Q: The target is a lipocalin/cytosolic fatty-acid binding domain-containing protein from Heliothis virescens: MLHLLAFALLLHGALSIEQCKNGEEIIPKETKNPLDIIGSWKHVYHWDSYSNFSKEFVEELNQSPDCSELKIEEISPDLVKAKKEECAKEKIPFNWADAKLKVDAPVLGIKEGLLILGEKENWIMEDCITMVRVVLRKVREDYILMTNPDISNTSELVSKVEPSLEELKSVVHNLDIVKGVSGLGVCYNK

The starting design is a 66-residue minibinder: MSEELKIMKEQYKRELDEKLDKYGASEKLRKEFHDIIDNSKSELEVDYAAAFLFHLLNKAIKKKQQ

Computed backbone of the complex, before any changes:
Amino acid sequence: MLHLLAFALLLHGALSIEQCKNGEEIIPKETKNPLDIIGSWKHVYHWDSYSNFSKEFVEELNQSPDCSELKIEEISPDLVKAKKEECAKEKIPFNWADAKLKVDAPVLGIKEGLLILGEKENWIMEDCITMVRVVLRKVREDYILMTNPDISNTSELVSKVEPSLEELKSVVHNLDIVKGVSGLGVCYNK
Amino acid sequence: MSEELKIMKEQYKRELDEKLDKYGASEKLRKEFHDIIDNSKSELEVDYAAAFLFHLLNKAIKKKQQ
């Protein structure tokens, strides 16, 4: 009898944690402005169309205290020139004058990639034969949403600071652009 | 599916299995990782999926060693 009452209280407590978080809809704004993009960003959320991981298994794997960082910085003209010469025989879908930034994204396996900010499309170039379109959007003042249309709209949310779980859930819940897409938190304060 | 894509998937699964063994992963977690690789539709998707999975697993292994 006493064990049943204790068990019922534990179940009631667990079931009562759900509170619907109402927030204002967050409309991501496309950006090509380096001032919005340059920085060191913590990778906090991931969406794709081919993952089927349960939330608890991903949370188990991502219990490291250190968030992965995505780094975006200015690129030297000499490095761009060297890369252009290296890729001279390849068909390039962008204007080399638009190769303005360098990106390091360990979560995507990208090391010293080029970020091309074109008039119509942006690209991440990993090497002379590997490049993908990317759309960069500001989310509030402290997040960037990166979407790769060529990889089934796989998306990454990055943040200037590590958010609380409650804050992250609120931001994600109010992002209509990824509504209905399978996603998981990968770094946050519990 | 192309033969090249099949070869890439099998190689990535073998490489992931080495890391999964080091982590001490359950058979359920191993199957989930394999399914993600198998569900990828192109060489580009499989490359990005594998990179993400390796990254998560490498962090988890590092944390266990602390």
């Amino acid at each position: 009898m006493l064990h049943l009452l204790a068990f019922a209280l534990l179940l009631h407590g667990a079931l009562s944690i759900e509170q619907c978080k109402n927030g204002e809809e967050i409309i991501p704004k496309e950006t090509k402005n380096p001032l919005d993009i340059i920085g060191s960003w913590k990778h906090v959320y991931h969406w794709d169309s081919y993952s089927n991981f349960s939330k608890e298994f991903v949370e188990e794997l991502n219990q490291s205290p250190d968030c992965s960082e995505l780094k975006i910085e200015e690129i030297s003209p000499d490095l761009v020139k060297a890369k252009k010469e290296e890729c001279a025989k390849e068909k390039i879908p962008f204007n080399w004058a638009d190769a303005k930034l360098k990106v390091d994204a360990p979560v995507l396996g990208i090391k010293e990639g080029l970020l091309i900010l074109g008039e119509k499309e942006n690209w991440i170039m990993e090497d002379c034969i590997t490049m993908v379109r990317v759309v960069l959007r500001k989310v509030r003042e402290d997040y960037i949403l990166m979407t790769n249309p060529d990889i089934s709209n796989t998306s990454e949310l990055v943040s200037k600071v590590e958010p609380s779980l409650e804050e992250l859930k609120s931001v994600v819940h109010n992002l209509d652009i990824v509504k209905g897409v399978s996603g998981l938190g990968v770094c946050y304060n519990k | 599916m192309s033969e090249e894509l099949k070869i890439m998937k099998e190689q990535y699964k073998r490489e992931l299995d080495e890391k999964l063994d080091k982590y001490g992963a359950s058979e359920k977690l191993r199957k989930e990782f394999h399914d993600i690789i198998d569900n990828s539709k192109s060489e580009l998707e499989v490359d990005y999926a594998a990179a993400f999975l390796f990254h998560l697993l490498n962090k988890a292994i590092k944390k266990k060693q602390q």

How does it sit?

A: Binder helix 2 lies against the target's Tyr50, Phe53 and Phe57, while helix 3 reaches target Val107, Leu108, Val132 and Ile151. All structures and outcomes here are computed predictions, untested by experiment.

Q: What does Glu45Ile do?

A: It is predicted to be very harmful. In helix 3, Glu45 rests against target Tyr50 and Ile151 and hydrogen-bonds to Ser152. Isoleucine's side chain cannot make that bond, a possible cause, though the variant has no reliable placement.

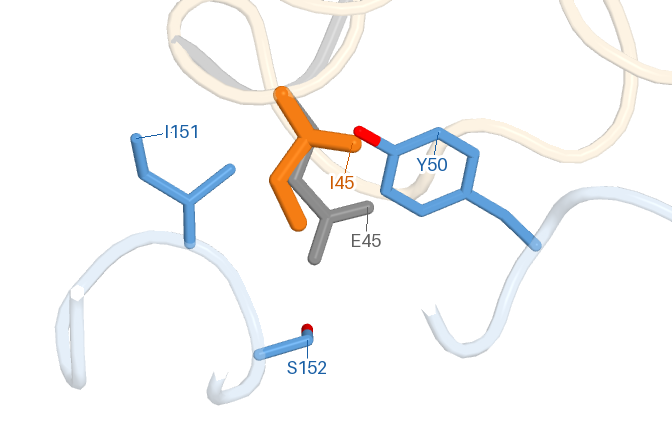
Glu45Ile overlaid on the earlier pose, old side chain gray and new orange, with target Tyr50, Ile151 and Ser152 in blue. Dashes in these pictures mark polar contacts in a single prediction; a bond that most other predictions lack is treated as absent in the text.

Q: And Lys59Tyr?

A: It is far inferior by the score. Lys59, in helix 3, touches target Ser64 and hydrogen-bonds to the Asp66 backbone. A rigid ring may suit that loop poorly; the variant's position is uncertain.

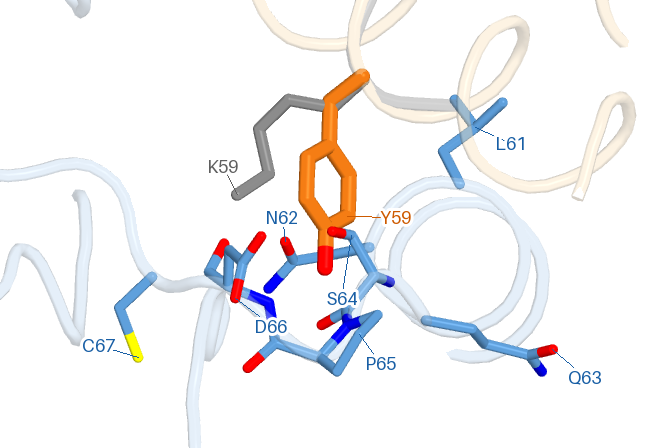
Lys59Tyr overlaid on the earlier pose, near target Ser64 and Asp66.

Q: What about Leu29His + Phe33Arg + Ser40Gly?

A: This step is expected to hurt greatly. In helix 2, Leu29 meets target Phe57, and Phe33 meets target Phe53 and Leu61; the binder's loop residue Ser40 has no stable contact. Polar replacements may disrupt this hydrophobic patch, but no dependable complex emerges.

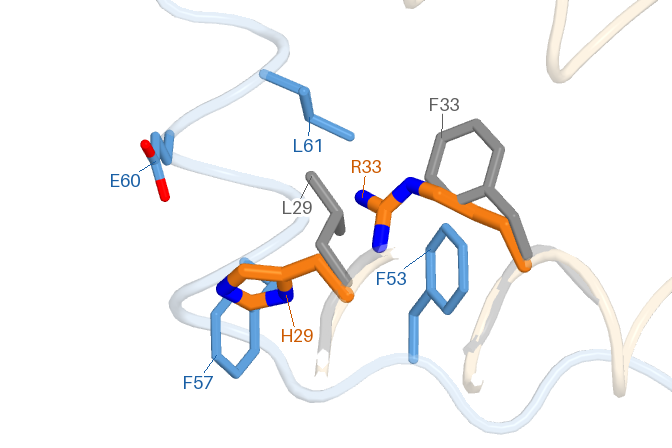
Phe33Arg and Leu29His overlaid on the earlier pose, near target Phe53, Phe57 and Leu61.

Q: How does Phe52Gln fare?

A: It is computed to be strongly unfavorable. From helix 3, Phe52 nestles among target His46, Val107 and Val186. Smaller, polar glutamine probably cannot replace that packing, and its placement is unresolved.

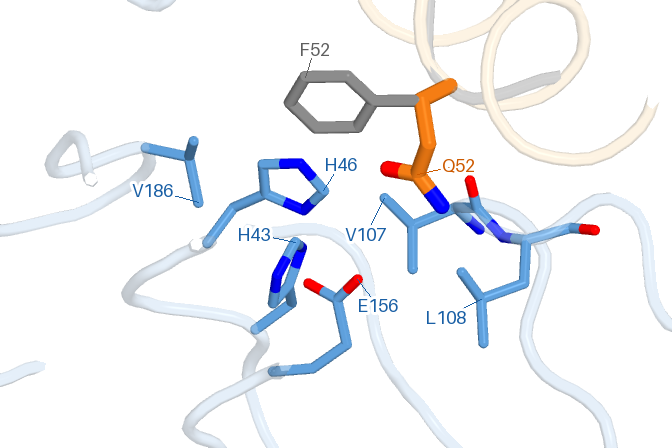
Phe52Gln overlaid on the earlier pose, near target His46, Val107 and Val186.

Q: And Ile36Val?

A: It is predicted to be helpful and becomes the running best. This helix 2 position keeps target Tyr50 and Ser51 but releases Phe53. Binder Glu45 and the Asn39 backbone gain hydrogen bonds to target Tyr50, perhaps because valine allows a closer fit, while binder Lys59 loses its bond to target Asp66.

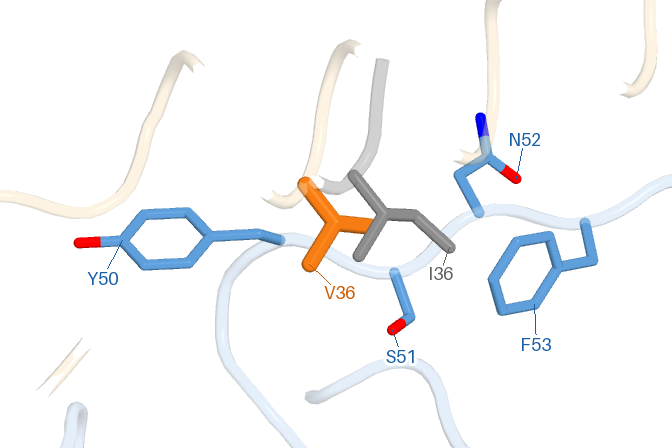
Ile36Val beside target Tyr50, Ser51 and Phe53.

Q: What comes of adding Glu32Lys + Asn39Gly + Leu53Gln?

A: The result is far inferior by the score. Binder Glu32 and Leu53 both touch target Phe53, while Glu32 and Asn39 hydrogen-bond to target Ser54 and Tyr50, respectively. The variant cannot be placed reliably; charge reversal, a weakened helix or lost hydrophobicity could each contribute.

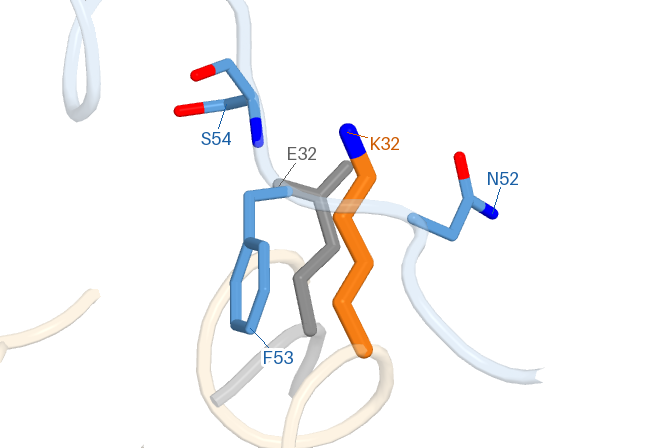
Glu32Lys with target Asn52, Phe53 and Ser54.

Q: And Tyr48Met?

A: It is expected to hurt badly. Tyr48, in helix 3, contacts target Leu108, Ile110, Val132 and Ile151 and hydrogen-bonds to Glu126. Methionine lacks both ring and hydroxyl, which may explain why no convincing arrangement appears.

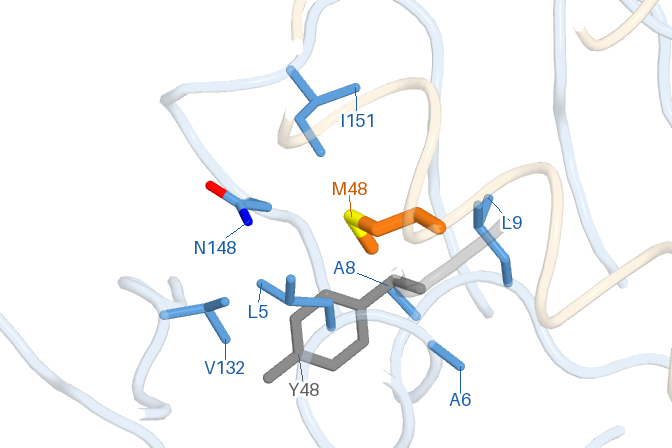
Tyr48Met with target residues including Leu5, Leu9, Val132 and Ile151.

Q: What about Lys59Tyr with Val36 present?

A: It is computed to be unfavorable against the running best. Either side chain touches target Leu61, but tyrosine drops the hydrogen bond lysine now makes to the target's Val186 backbone. Binder Asn39 also loses its bond to target Tyr50.

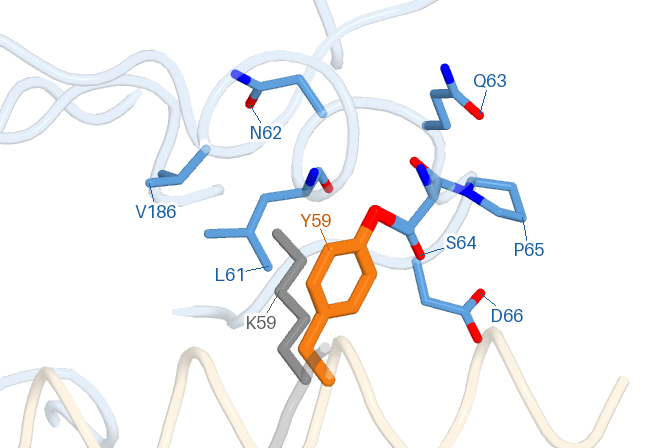
Lys59Tyr near target Leu61, Asp66 and Val186.

Q: What does Lys63Gln do?

A: It is superior by the score and joins Val36 in the running best. Near the end of helix 3, lysine simply touches the target's Gln63. Glutamine instead contacts target Ser64 and hydrogen-bonds to the Leu61 backbone, plausibly securing this end.

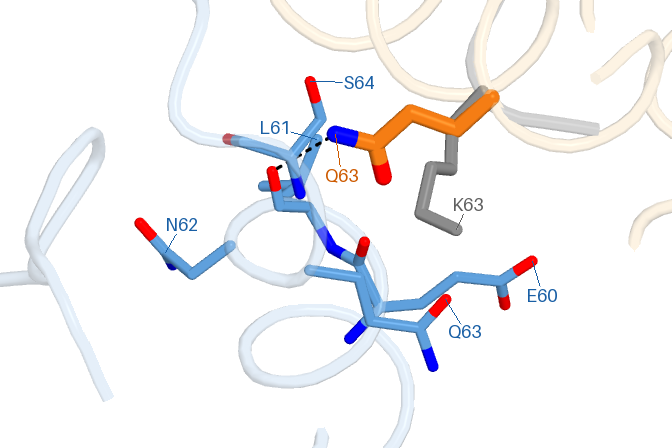
Binder Lys63Gln near target Leu61, Gln63 and Ser64.

Q: And Val36Ile + Ala51Glu + Lys59Arg?

A: Together they are predicted to be very harmful. Ile36 regains target Phe53, but binder Asn39 and Glu45 lose their bonds to target Tyr50. Glu51 puts a charge where alanine meets hydrophobic target Leu108, and Arg59 shifts a backbone bond from target Leu61 to Ser64. No single cause is isolated.

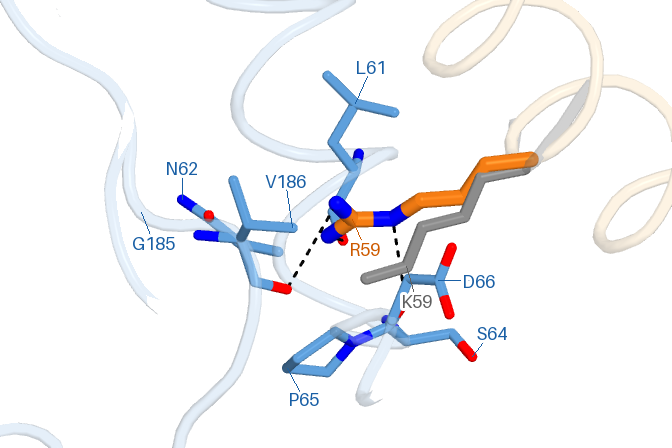
Lys59Arg near target Leu61, Ser64 and Val186.

Q: How about Tyr23Ile + Ala51Ser + His55Thr?

A: This step is expected to hurt. In helix 1, Ile23 gives up tyrosine's contact with target Phe57 and hydrogen bond to Glu60. Ser51 still meets target Leu108, but Thr55 only grazes target Val107, where histidine rests. The shorter side chains at 23 and 55 may lack reach.

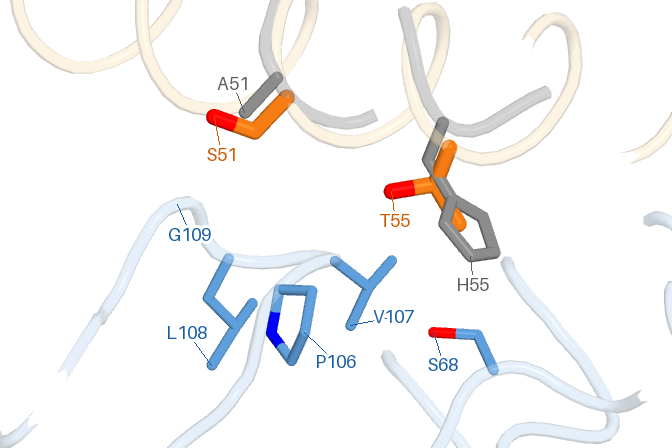
Ala51Ser and His55Thr near target Ser68, Val107 and Leu108.

Q: And Asn39Gln + Leu56Tyr + Lys62Met?

A: The combination is computed to be strongly unfavorable. Gln39 touches target Tyr50 without the earlier hydrogen bond. In helix 3, Tyr56 keeps target Leu61 but trades Phe53 and Phe57 for Val107 and Val186, and uncharged Met62 forfeits a salt bridge to target Asp66. Any of these losses could matter.

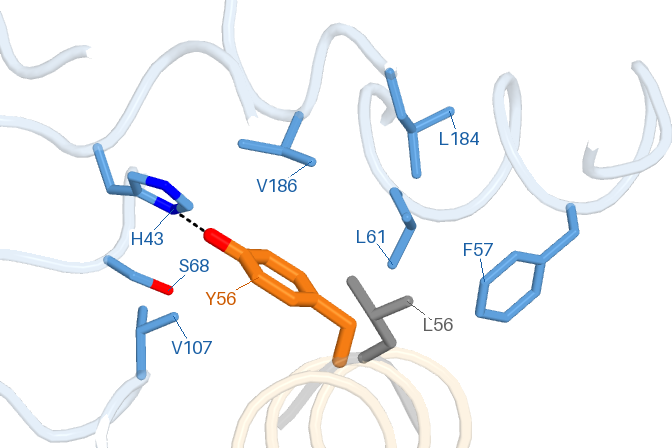
Leu56Tyr among target Phe57, Leu61, Val107 and Val186.

Q: What of Leu29Asn + Val36Ala + Ala60Val?

A: This step is expected to help, and all three substitutions enter the running best. Asn29 only brushes target Phe57, where leucine sits snugly, and Ala36 retains target Tyr50 and Ser51. Val60, in helix 3, reaches target Leu61 as well as Phe57. That added hydrophobic contact may contribute, but the credit belongs to the set.

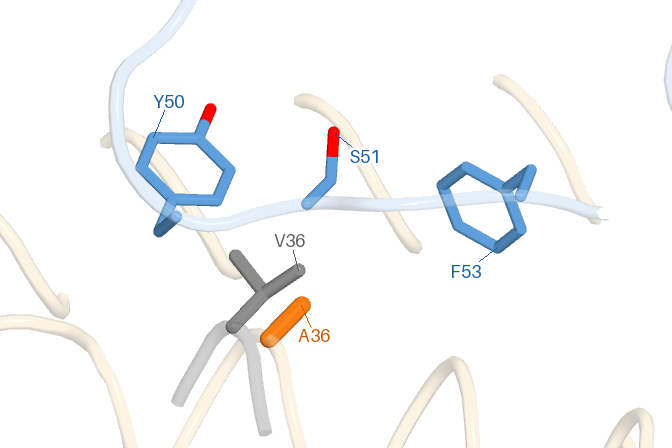
Val36Ala beside target Tyr50, Ser51 and Phe53.

Q: And Glu32Asp + Leu44Tyr + Lys59Arg?

A: By the score, it is far inferior. The shorter Asp32 leaves target Phe53 and Ser54 for Asn52. Tyr44, in helix 3, keeps target Val132 but loses Ile151, while Arg59 preserves lysine's contacts. Hydrogen bonds from binder Glu45 to target Ser152 and binder Tyr48 to target Glu126 disappear, suggesting a wider disturbance.

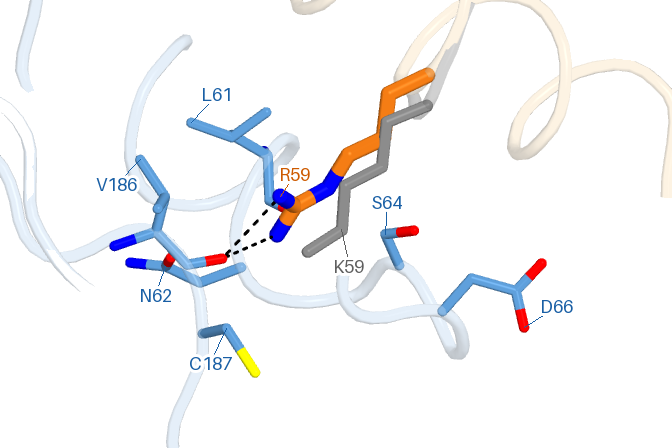
Lys59Arg near target Leu61, Asp66 and Val186.

Q: What does Glu32Phe do?

A: It is predicted to be very harmful. The ring lies against target Ser51, Asn52 and Phe53 but cannot make glutamate's bond to the Ser54 backbone. The bonds to target Ser152 and Glu126 vanish again, so Glu32 may help align the whole binder.

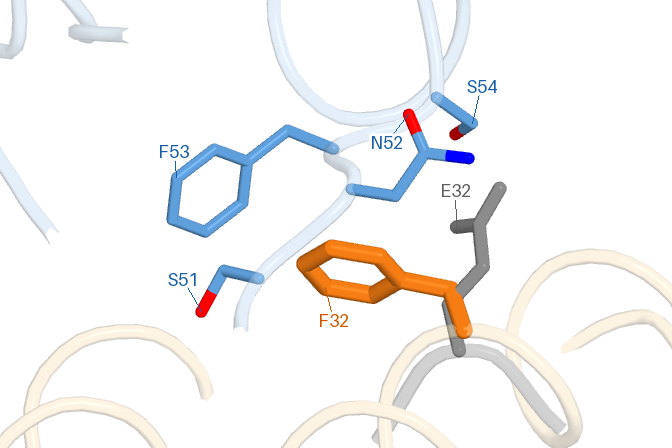
Glu32Phe beside target Ser51, Asn52, Phe53 and Ser54.

Q: Which design is best overall?

A: The one carrying Leu29Asn + Ile36Ala + Ala60Val + Lys63Gln, which is far superior to the start by the score and has a confidently predicted interface: MSEELKIMKEQYKRELDEKLDKYGASEKNRKEFHDAIDNSKSELEVDYAAAFLFHLLNKVIKQKQQ

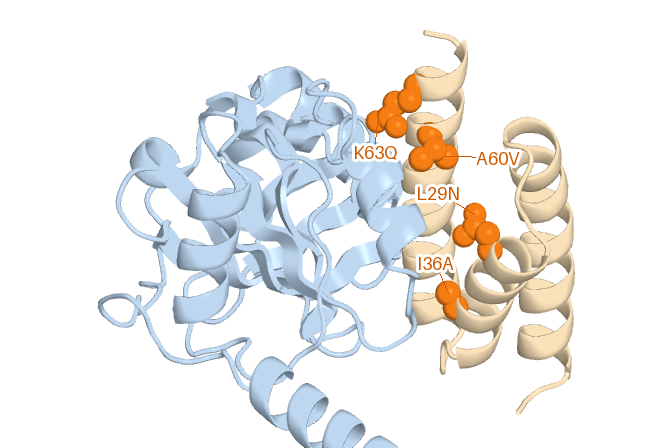
The final complex, target pale blue and binder pale orange, with side chains that differ from the start as orange spheres.

Q: What does this target want from a binder?

A: The predictions favor aromatic anchors on helix 3: Tyr48 against target Leu108, Glu126 and Ile151, and Phe52 against target His46, Val107 and Val186. They also favor hydrogen-bonding side chains at binder Glu32, Glu45, Lys59 and Gln63, and a small residue at 36 beside target Tyr50. Less certainly, since the evidence comes from combined substitutions, they favor keeping binder Tyr23, Phe33, Leu53, Leu56 and Val60 over the target's hydrophobic Phe53, Phe57 and Leu61. They disfavor removing either anchor's ring, or trading the polar side chains at 32, 45 and 59 for hydrophobic or aromatic ones.